Researcher: The site offers a helical surface rich in leucine, beside strands that mix aromatic and charged side chains. A binder has to cover greasy patches without stranding polar groups. What are we working with?

Modeller: The target is a LytTR family transcriptional regulator DNA-binding domain-containing protein from Ferruginibacter, possibly just one domain of it. Every structure and binding effect here is a computed prediction, and none is measured.

Researcher: The target sequence is: MQTISLNKTAIGLQHLAKNVSALFSAGLPVIRFEEKKEKYFWARPEQICFVVSADHYVKALISYGKQKKWMSRHCTIKDLLGILPGGDFIRLNKFYLLNRSHFAGINEADKILFIDDNFPVPVPHCISKYMLDAVKK

The starting design, an 84-residue minibinder, is: HNLMVEIYERLLNGASDEEVEKIVQELIGGMSPKFRRLVRRAVRVLRKIAKMIRDGKLGNRPKGRRLSSELQSVTDQWTELMQQ

In silico complex, binder last:
Amino acid sequence: MQTISLNKTAIGLQHLAKNVSALFSAGLPVIRFEEKKEKYFWARPEQICFVVSADHYVKALISYGKQKKWMSRHCTIKDLLGILPGGDFIRLNKFYLLNRSHFAGINEADKILFIDDNFPVPVPHCISKYMLDAVKK
Amino acid sequence: HNLMVEIYERLLNGASDEEVEKIVQELIGGMSPKFRRLVRRAVRVLRKIAKMIRDGKLGNRPKGRRLSSELQSVTDQWTELMQQ
């Protein structure tokens, strides 16, 4: 009996059906990022783990499969918040946007935030205690 | 590590038919013919969905809602088949 494999596939189908339904009924975005020069990736909101502001563009940590890669987009965090679904994205300060569903912890002393399976993200800019408490809940 | 979700991600990002088929074969290994047919139907629907997204045809469209409903139908039939 292959109950584990069949159950995992059922969970995957349920996840996809929910996301696709939201995409076509609510108009949720598929956001294009530049992985490298002239190479693009179309990310779903749940694939965006963390965003760092860099003047006129953002660097976003994108998760797909077992990989995580930093990609860029010529926009601001404010621009992204205008198109992303509410609920999961928390703006930590003017430099950082976090998808809380990917949050795995923070080492405040070393200024490192962790994503998923301990993927380290340097956060040298101060994050207020209030925002840190909000993320941990 | 969900192979059905990986198939969708690959389709959305332009994977070749050969690349997708490799993952499908890994997924259906050991499944009964009824479950294999449901996988094939799901992949066909996901391919159409991925094409709409890549073509920028998002939002509240009748075709998009129809494809979303078809995916939900496969999902429901999968769950029902598991109970047999």

Taking that as the current lead, what does L3R+W78F do?

Modeller: Binder Leu3 has no lasting contact. Trp78 lies against target Leu6, Thr9, Ala10 and Leu13 and hydrogen-bonds to the Leu6 backbone. Predicted affinity is essentially unchanged, so the lead stays. Arg3 also makes no lasting contact, while Phe78 covers the same patch without the hydrogen bond, suggesting that the ring's coverage matters more.

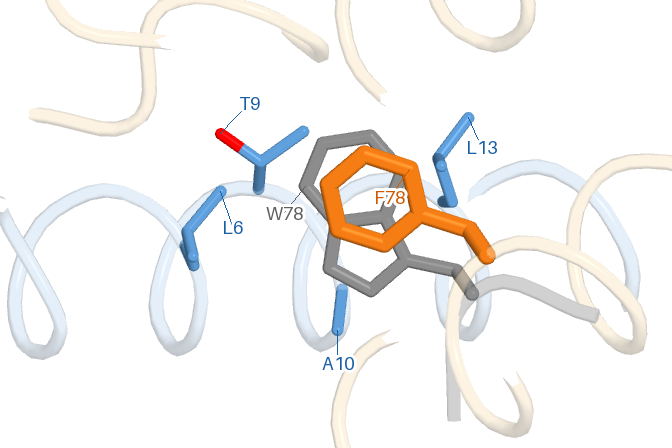
W78F beside target Leu6, Thr9, Ala10 and Leu13, with the old side chain gray, the new one orange and target residues blue. Here and below, any dashes link polar atoms that lie close in one sampled model; the text follows the consensus of the predictions, so the two can differ.

Researcher: What about N13V+G64V?

Modeller: Binder Asn13 touches target Phe41 and hydrogen-bonds to the Trp42 backbone, while Gly64 grazes target Phe24. The calculation disfavors this mutant. Val64 reaches Phe24, but Val13 loses its partners, and binder Met52 and Asn60 let go of Phe24. Those losses probably outweigh the gain.

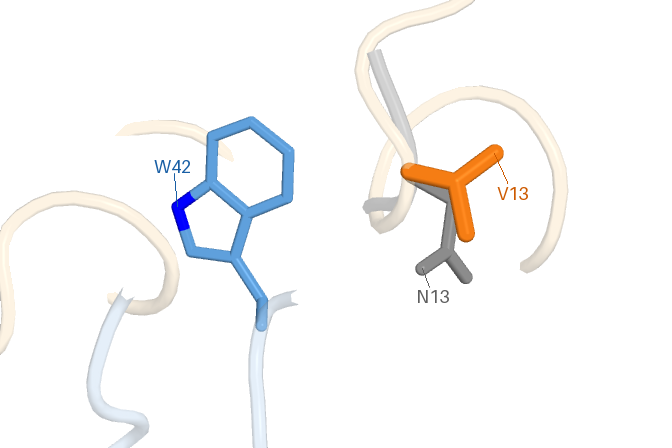
N13V near target Trp42, with the old binder laid onto the new pose.

Researcher: And I49M+M52Y+W78M?

Modeller: Binder Ile49 meets target Val20 and Phe24, Met52 meets Phe24, and Trp78 covers the patch around target Leu6. Predicted affinity decreases sharply. No reliable complex emerges, so the damage cannot be traced to one mutation.

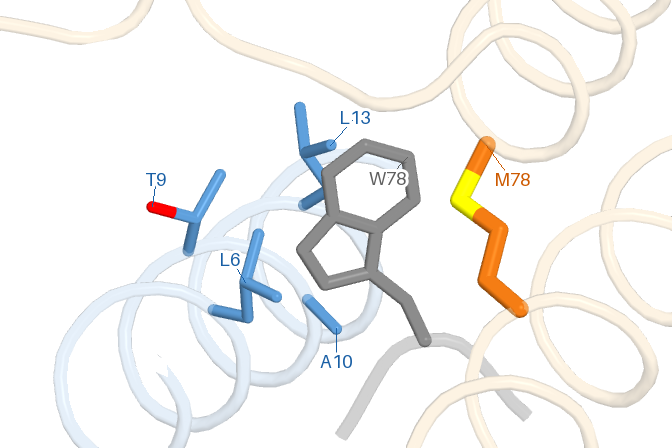
W78M with target Leu6, Thr9, Ala10 and Leu13.

Researcher: How does G59V+N60F+G64M fare?

Modeller: In the binder's loop, Gly59 brushes target Leu23, Phe24 and Gly27, and Asn60 shares a backbone hydrogen bond with Phe24, which Gly64 skims. This mutant is disfavored by the calculation. Met64 rests on Phe24, but neither new loop residue finds a partner, and binder Asn13 and Met52 disengage. The loop may not accommodate this added bulk.

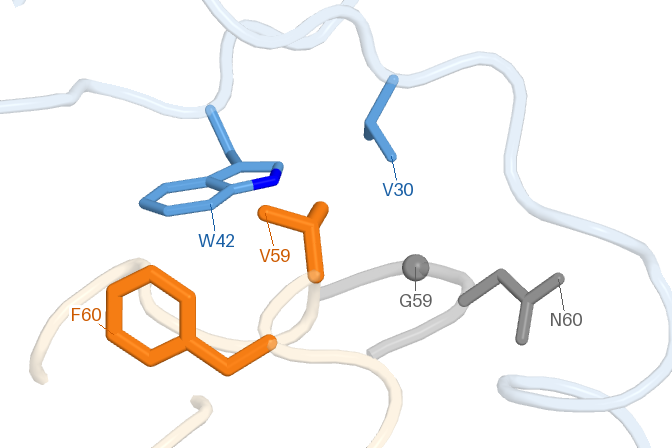
G59V+N60F near target Val30 and Trp42, with the old binder laid onto the new pose.

Researcher: What happens with H1R+N2D+F35S?

Modeller: Binder His1 touches target Lys66, Asn2 hydrogen-bonds to the target Lys8 backbone, and Phe35, in helix 3, leans on target Leu6. The calculation strongly disfavors the combination and cannot place the binder reliably. Removing hydrophobic cover from Leu6 is one possible cause.

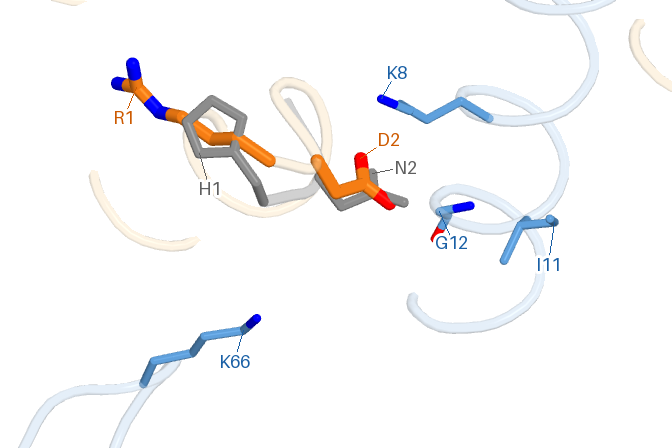
H1R+N2D with target Lys8, Ile11, Gly12 and Lys66.

Researcher: And F35D+R61A?

Modeller: Binder Phe35 has that Leu6 contact, and Arg61 only just reaches target Phe24. Predicted affinity decreases steeply, with no trustworthy arrangement of the chains. A charge beside leucine is plausibly costly, although the change at 61 could contribute.

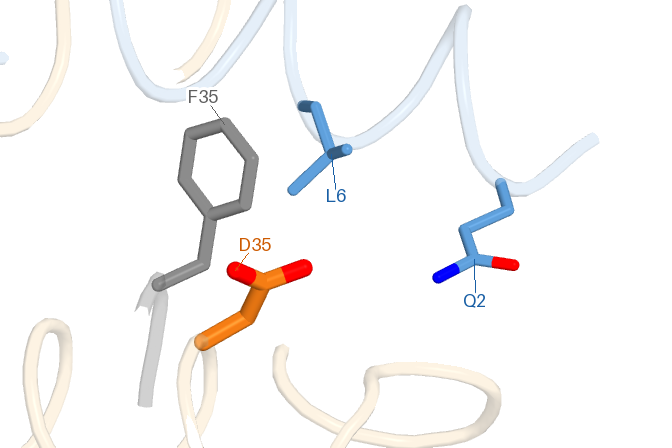
F35D with target Gln2 and Leu6.

Researcher: What does V5I+N60Y+G64F do?

Modeller: Binder Val5 sits against target Gly12 and Leu16. Asn60 has its backbone bond to target Phe24, which Gly64 grazes. The calculation favors this mutant, and it becomes the current lead.

The binder shifts. Ile5 adds target His15, and Phe64 covers target Val20, Leu23 and Phe24. Tyr60 hydrogen-bonds to target Glu35 and Tyr64 while resting against Lys39 and Phe41. Binder Gly59 and Asp55 form backbone bonds with target Trp42 and Gly65 respectively, and binder Lys57 meets Tyr64, though Asn13 loses its contacts. The gain probably comes from engaging the strands and the hydrophobic patch together, but no mutation can take sole credit.

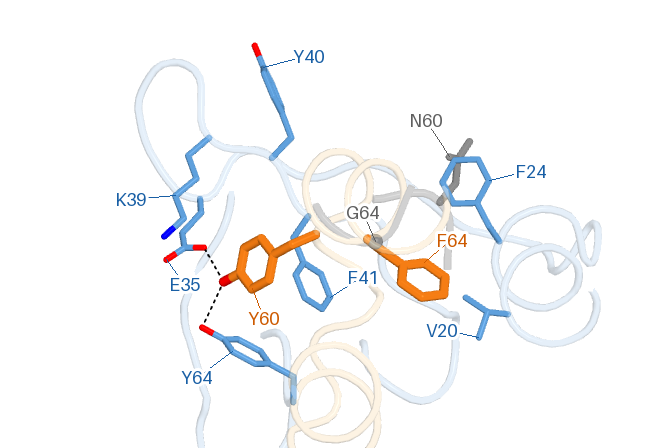
N60Y+G64F with target Val20, Phe24, Glu35, Lys39, Phe41 and Tyr64, the old binder laid onto the new pose.

Researcher: From there, what about I5L+R61K+T75K?

Modeller: Binder Ile5 touches target Gly12, His15 and Leu16. Arg61 now lies against target Phe24 and Trp42 and hydrogen-bonds to the Phe24 backbone, while Thr75 meets target Leu13 and Gln14. There is a large decrease in predicted affinity. Leu5 and Lys75 keep their neighbours, but Lys61 retains only side-chain contact with Phe24. The binder moves, and its residues 55, 57 and 59 lose their hold. Arginine's flat, hydrogen-bonding tip may help seat that loop.

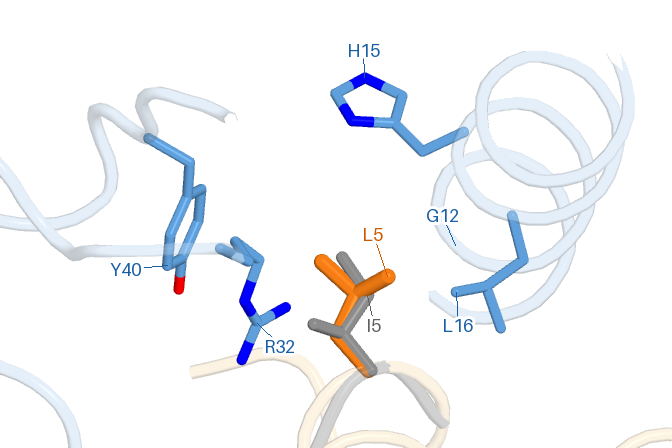
I5L with target Gly12, His15, Leu16, Arg32 and Tyr40, the old binder laid onto the new pose.

Researcher: How about F35M+L46F, both in helix 3?

Modeller: Binder Phe35 contacts target Leu6, and Leu46 contacts target Leu16. The pair is heavily disfavored by the calculation. Both replacements keep the same partners, so the contacts do not explain the drop.

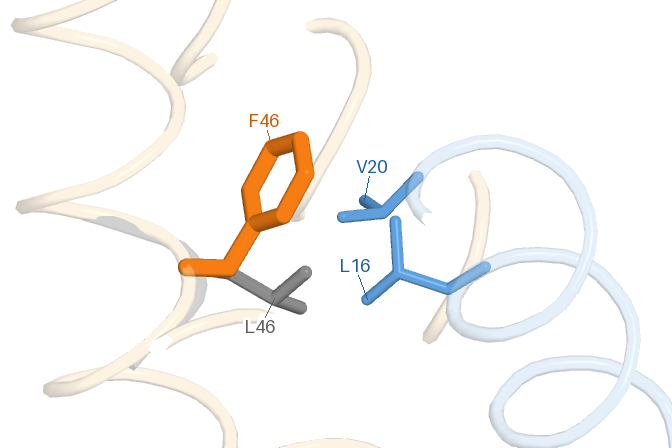
L46F with target Leu16 and Val20.

Researcher: What does R65G do alone?

Modeller: Binder Arg65, in helix 4, rests on target Phe24. Predicted affinity decreases. Gly65 hardly reaches the ring, so the likely cost is lost cover, perhaps along with glycine's tendency to loosen a helix.

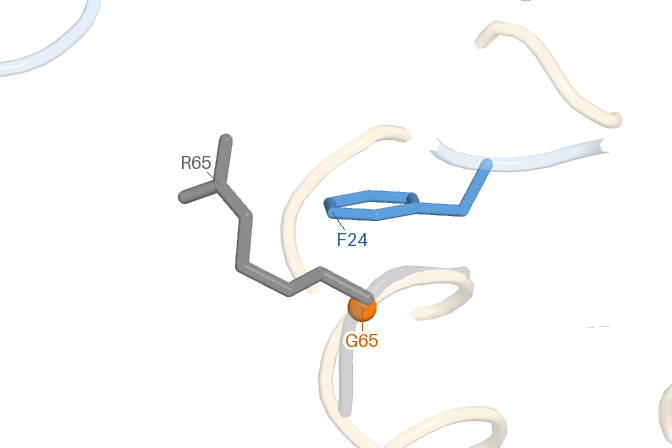
R65G beside target Phe24, with the old binder laid onto the new pose.

Researcher: And M4F+L46E+L71H?

Modeller: Binder Met4 touches target Leu13, Leu46 touches Leu16, and Leu71 spans target Leu16, Ala17 and Val20. The calculation strongly disfavors the mutant and yields no dependable complex. Polar groups around Leu16 would be expensive to bury, though Phe4 could share the blame.

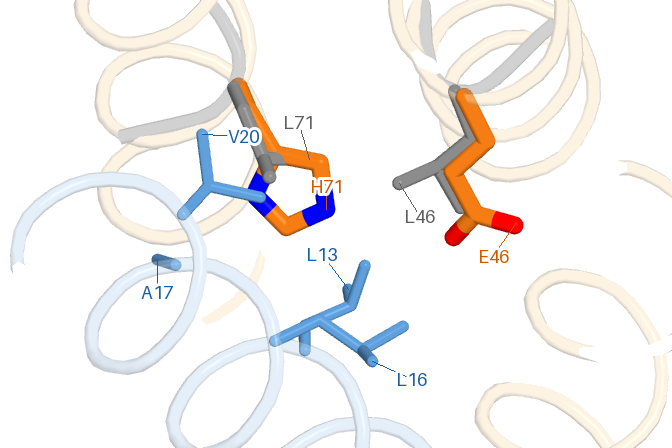
L46E+L71H laid onto the earlier pose, with target Leu13, Leu16, Ala17 and Val20.

Researcher: What about R65H?

Modeller: Again this replaces the binder arginine lying on target Phe24. Predicted affinity increases, and His65 is carried into the current lead. It keeps the Phe24 contact, while binder Ile53 and Leu58 gain target Leu23 and Asp55 loses its backbone bond. A compact ring may suit Phe24 and let the neighbouring residues settle closer.

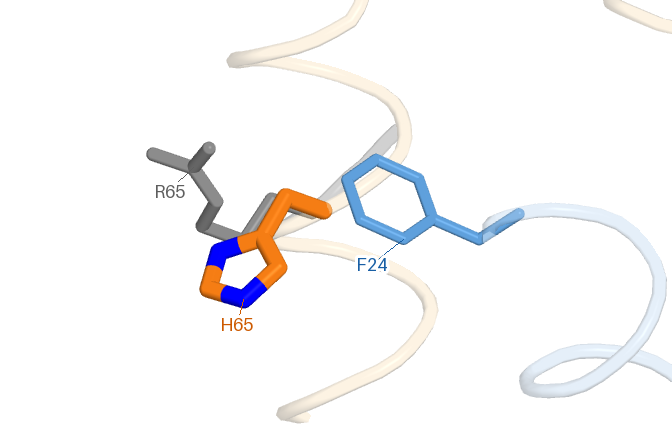
R65H beside target Phe24.

Researcher: And Y60F?

Modeller: Binder Tyr60 hydrogen-bonds to target Glu35 and Tyr64, and contacts Glu35, Lys39, Tyr40 and Phe41. The calculation disfavors the change by a wide margin. Phe60 stays on the strands but cannot make those bonds, and binder Ile53 and Leu58 leave target Leu23. Only a hydroxyl has been removed, so it appears to be an important anchor in this pose.

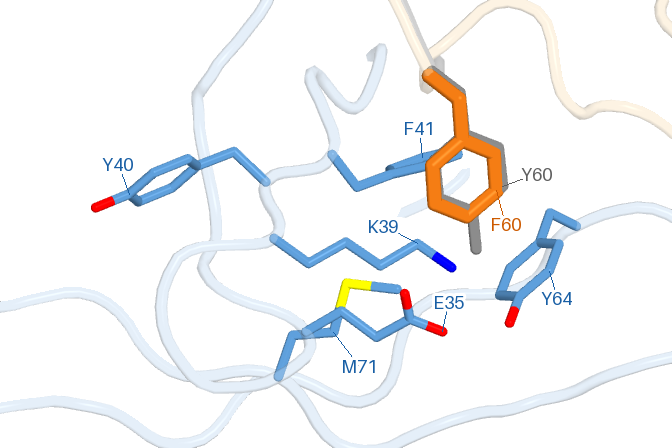
Y60F with target Glu35, Lys39, Tyr40, Phe41, Tyr64 and Met71.

Researcher: How does Y60I+R61I+M82W come out?

Modeller: Binder Tyr60 holds the strands, Arg61 bridges target Phe24 and Trp42, and Met82 touches target Leu6 and Asn7. Predicted affinity decreases greatly, and the binder's placement becomes uncertain. Losing the hydrogen-bonding side chains at 60 and 61 is a likely cause, with Trp82's part unresolved.

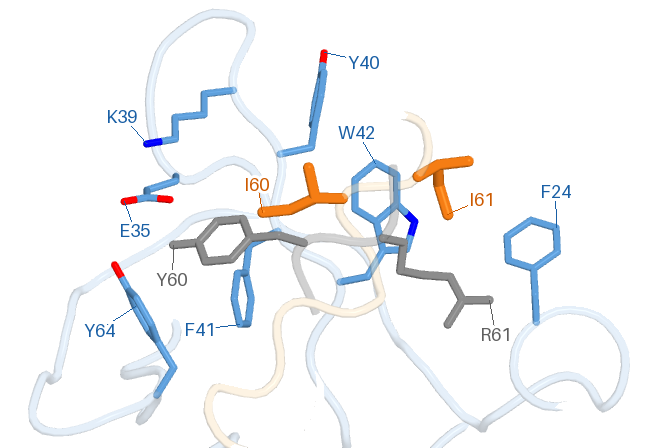
Y60I+R61I with target Phe24, Glu35, Lys39, Phe41, Trp42 and Tyr64.

Researcher: And I5L+L71V+Q72Y?

Modeller: Binder Ile5 meets target Gly12, His15 and Leu16, Leu71 covers Leu16, Ala17 and Val20, and Gln72 brushes Ala17. This mutant is strongly disfavored by the calculation, with no credible docking. Valine may be too short at 71, or tyrosine may crowd the target helix.

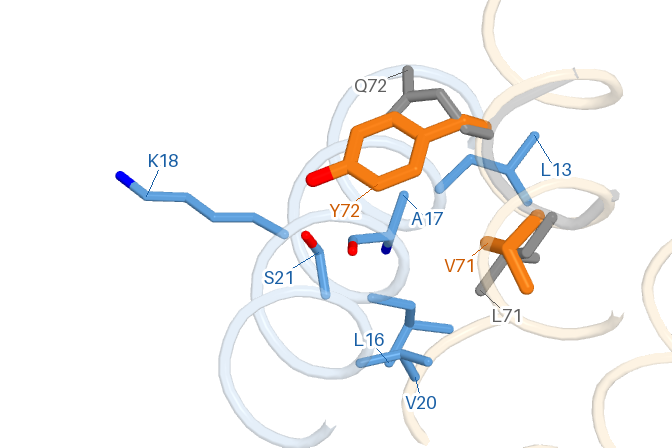
L71V+Q72Y laid onto the earlier pose, with target Leu13, Leu16, Ala17, Lys18, Val20 and Ser21.

Researcher: What does G59P do?

Modeller: Binder Gly59 makes a backbone hydrogen bond with target Trp42. Predicted affinity decreases sharply. Pro59 loses that bond and merely skims target Leu23, Phe24 and Gly27. Binder Ile53, Lys57 and Leu58 also disengage, although Glu9 gains a salt bridge to target Arg44. Proline lacks an amide hydrogen and restricts the backbone, either of which could unseat the loop.

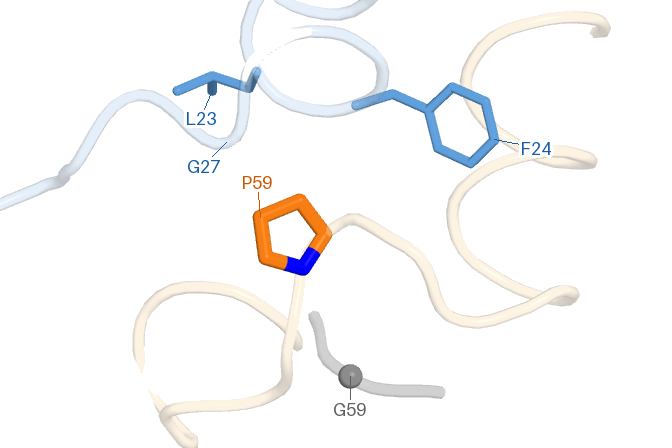
G59P near target Leu23, Phe24 and Gly27, with the old binder laid onto the new pose.

Researcher: What about Y60D+F64G+W78Y?

Modeller: Binder Tyr60 grips the strands, Phe64 covers target Val20, Leu23 and Phe24, and Trp78 occupies the Leu6 patch. The calculation disfavors the mutant. Tyr78 preserves the tryptophan's contacts, including the backbone bond, but Asp60 finds no partner and Gly64 scarcely meets Phe24. The binder shifts, losing Gly59's bond and regaining starting contacts through Asn13 and Ile49. That fallback may explain why the penalty is milder than for Y60F.

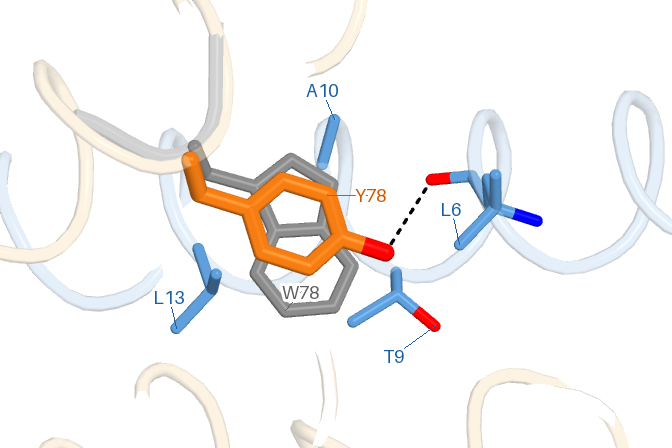
W78Y with target Leu6, Thr9, Ala10 and Leu13, the old binder laid onto the new pose.

Researcher: And L71N alone?

Modeller: Binder Leu71 lies across target Leu16, Ala17 and Val20. Predicted affinity decreases drastically, and no convincing complex remains. An amide is probably a poor match for this nonpolar surface. Together with the histidine and valine mutants, this suggests that both leucine's reach and its hydrophobicity matter.

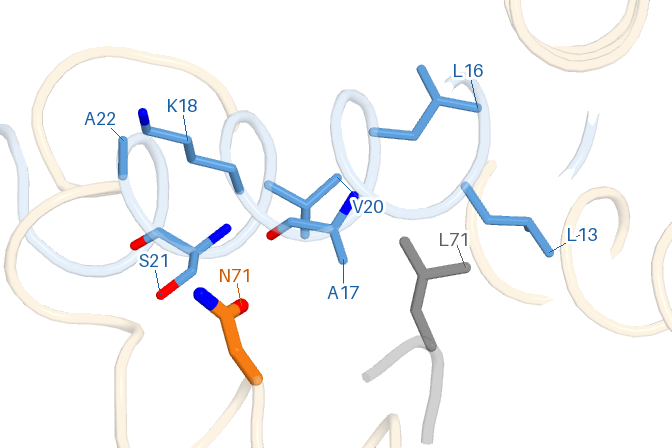
L71N laid onto the earlier pose, with target Leu13, Leu16, Ala17 and Val20 among the residues drawn.

Researcher: How does M4D+T75S fare?

Modeller: Binder Met4 touches target Leu13, and Thr75 meets Leu13 and Gln14. The calculation favors this mutant, making it the current lead. Asp4 lies against target Thr9 and Gly12 and is modelled with a hydrogen bond to the Leu13 backbone, while Ser75 keeps only Leu13. Smaller polar side chains may fit closer to this helix, but their contributions cannot be separated.

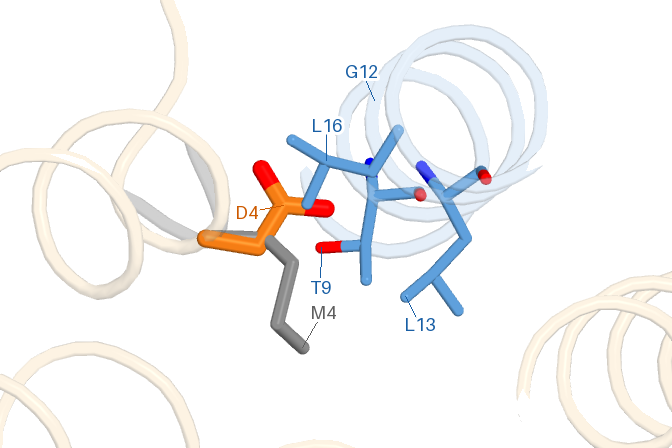
M4D with target Thr9, Gly12, Leu13 and Leu16.

Researcher: Which design is best overall?

Modeller: That one, carrying M4D+V5I+N60Y+G64F+R65H+T75S. The calculation favors it far above the start and models its interface with confidence. Its sequence is: HNLDIEIYERLLNGASDEEVEKIVQELIGGMSPKFRRLVRRAVRVLRKIAKMIRDGKLGYRPKFHRLSSELQSVSDQWTELMQQ

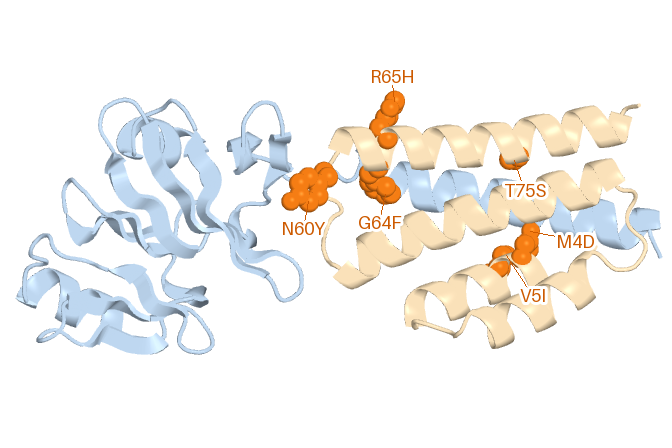
The final complex, with the target pale blue, the binder pale orange and side chains that differ from the start as orange spheres.

Researcher: So what does this target want from a binder?

Modeller: The predictions favor hydrophobic cover along the target's helical surface. That means an aromatic residue at binder position 78 and Phe35 near target Leu6, with Ile5, Leu46 and especially Leu71 around target Leu16. Around target Phe24, they favor Phe64 and His65, with Arg61 also reaching target Trp42.

On the strands, they favor binder Tyr60, whose hydroxyl serves target Glu35 and Tyr64, and Gly59 for the backbone bond to Trp42. Small polar residues at binder positions 4 and 75 are favored as a pair.

They argue against proline at binder position 59, phenylalanine at 60, glycine at 65 and a polar residue at 71. Polar replacements at 35 and 46 also look risky, though these appear only alongside other mutations.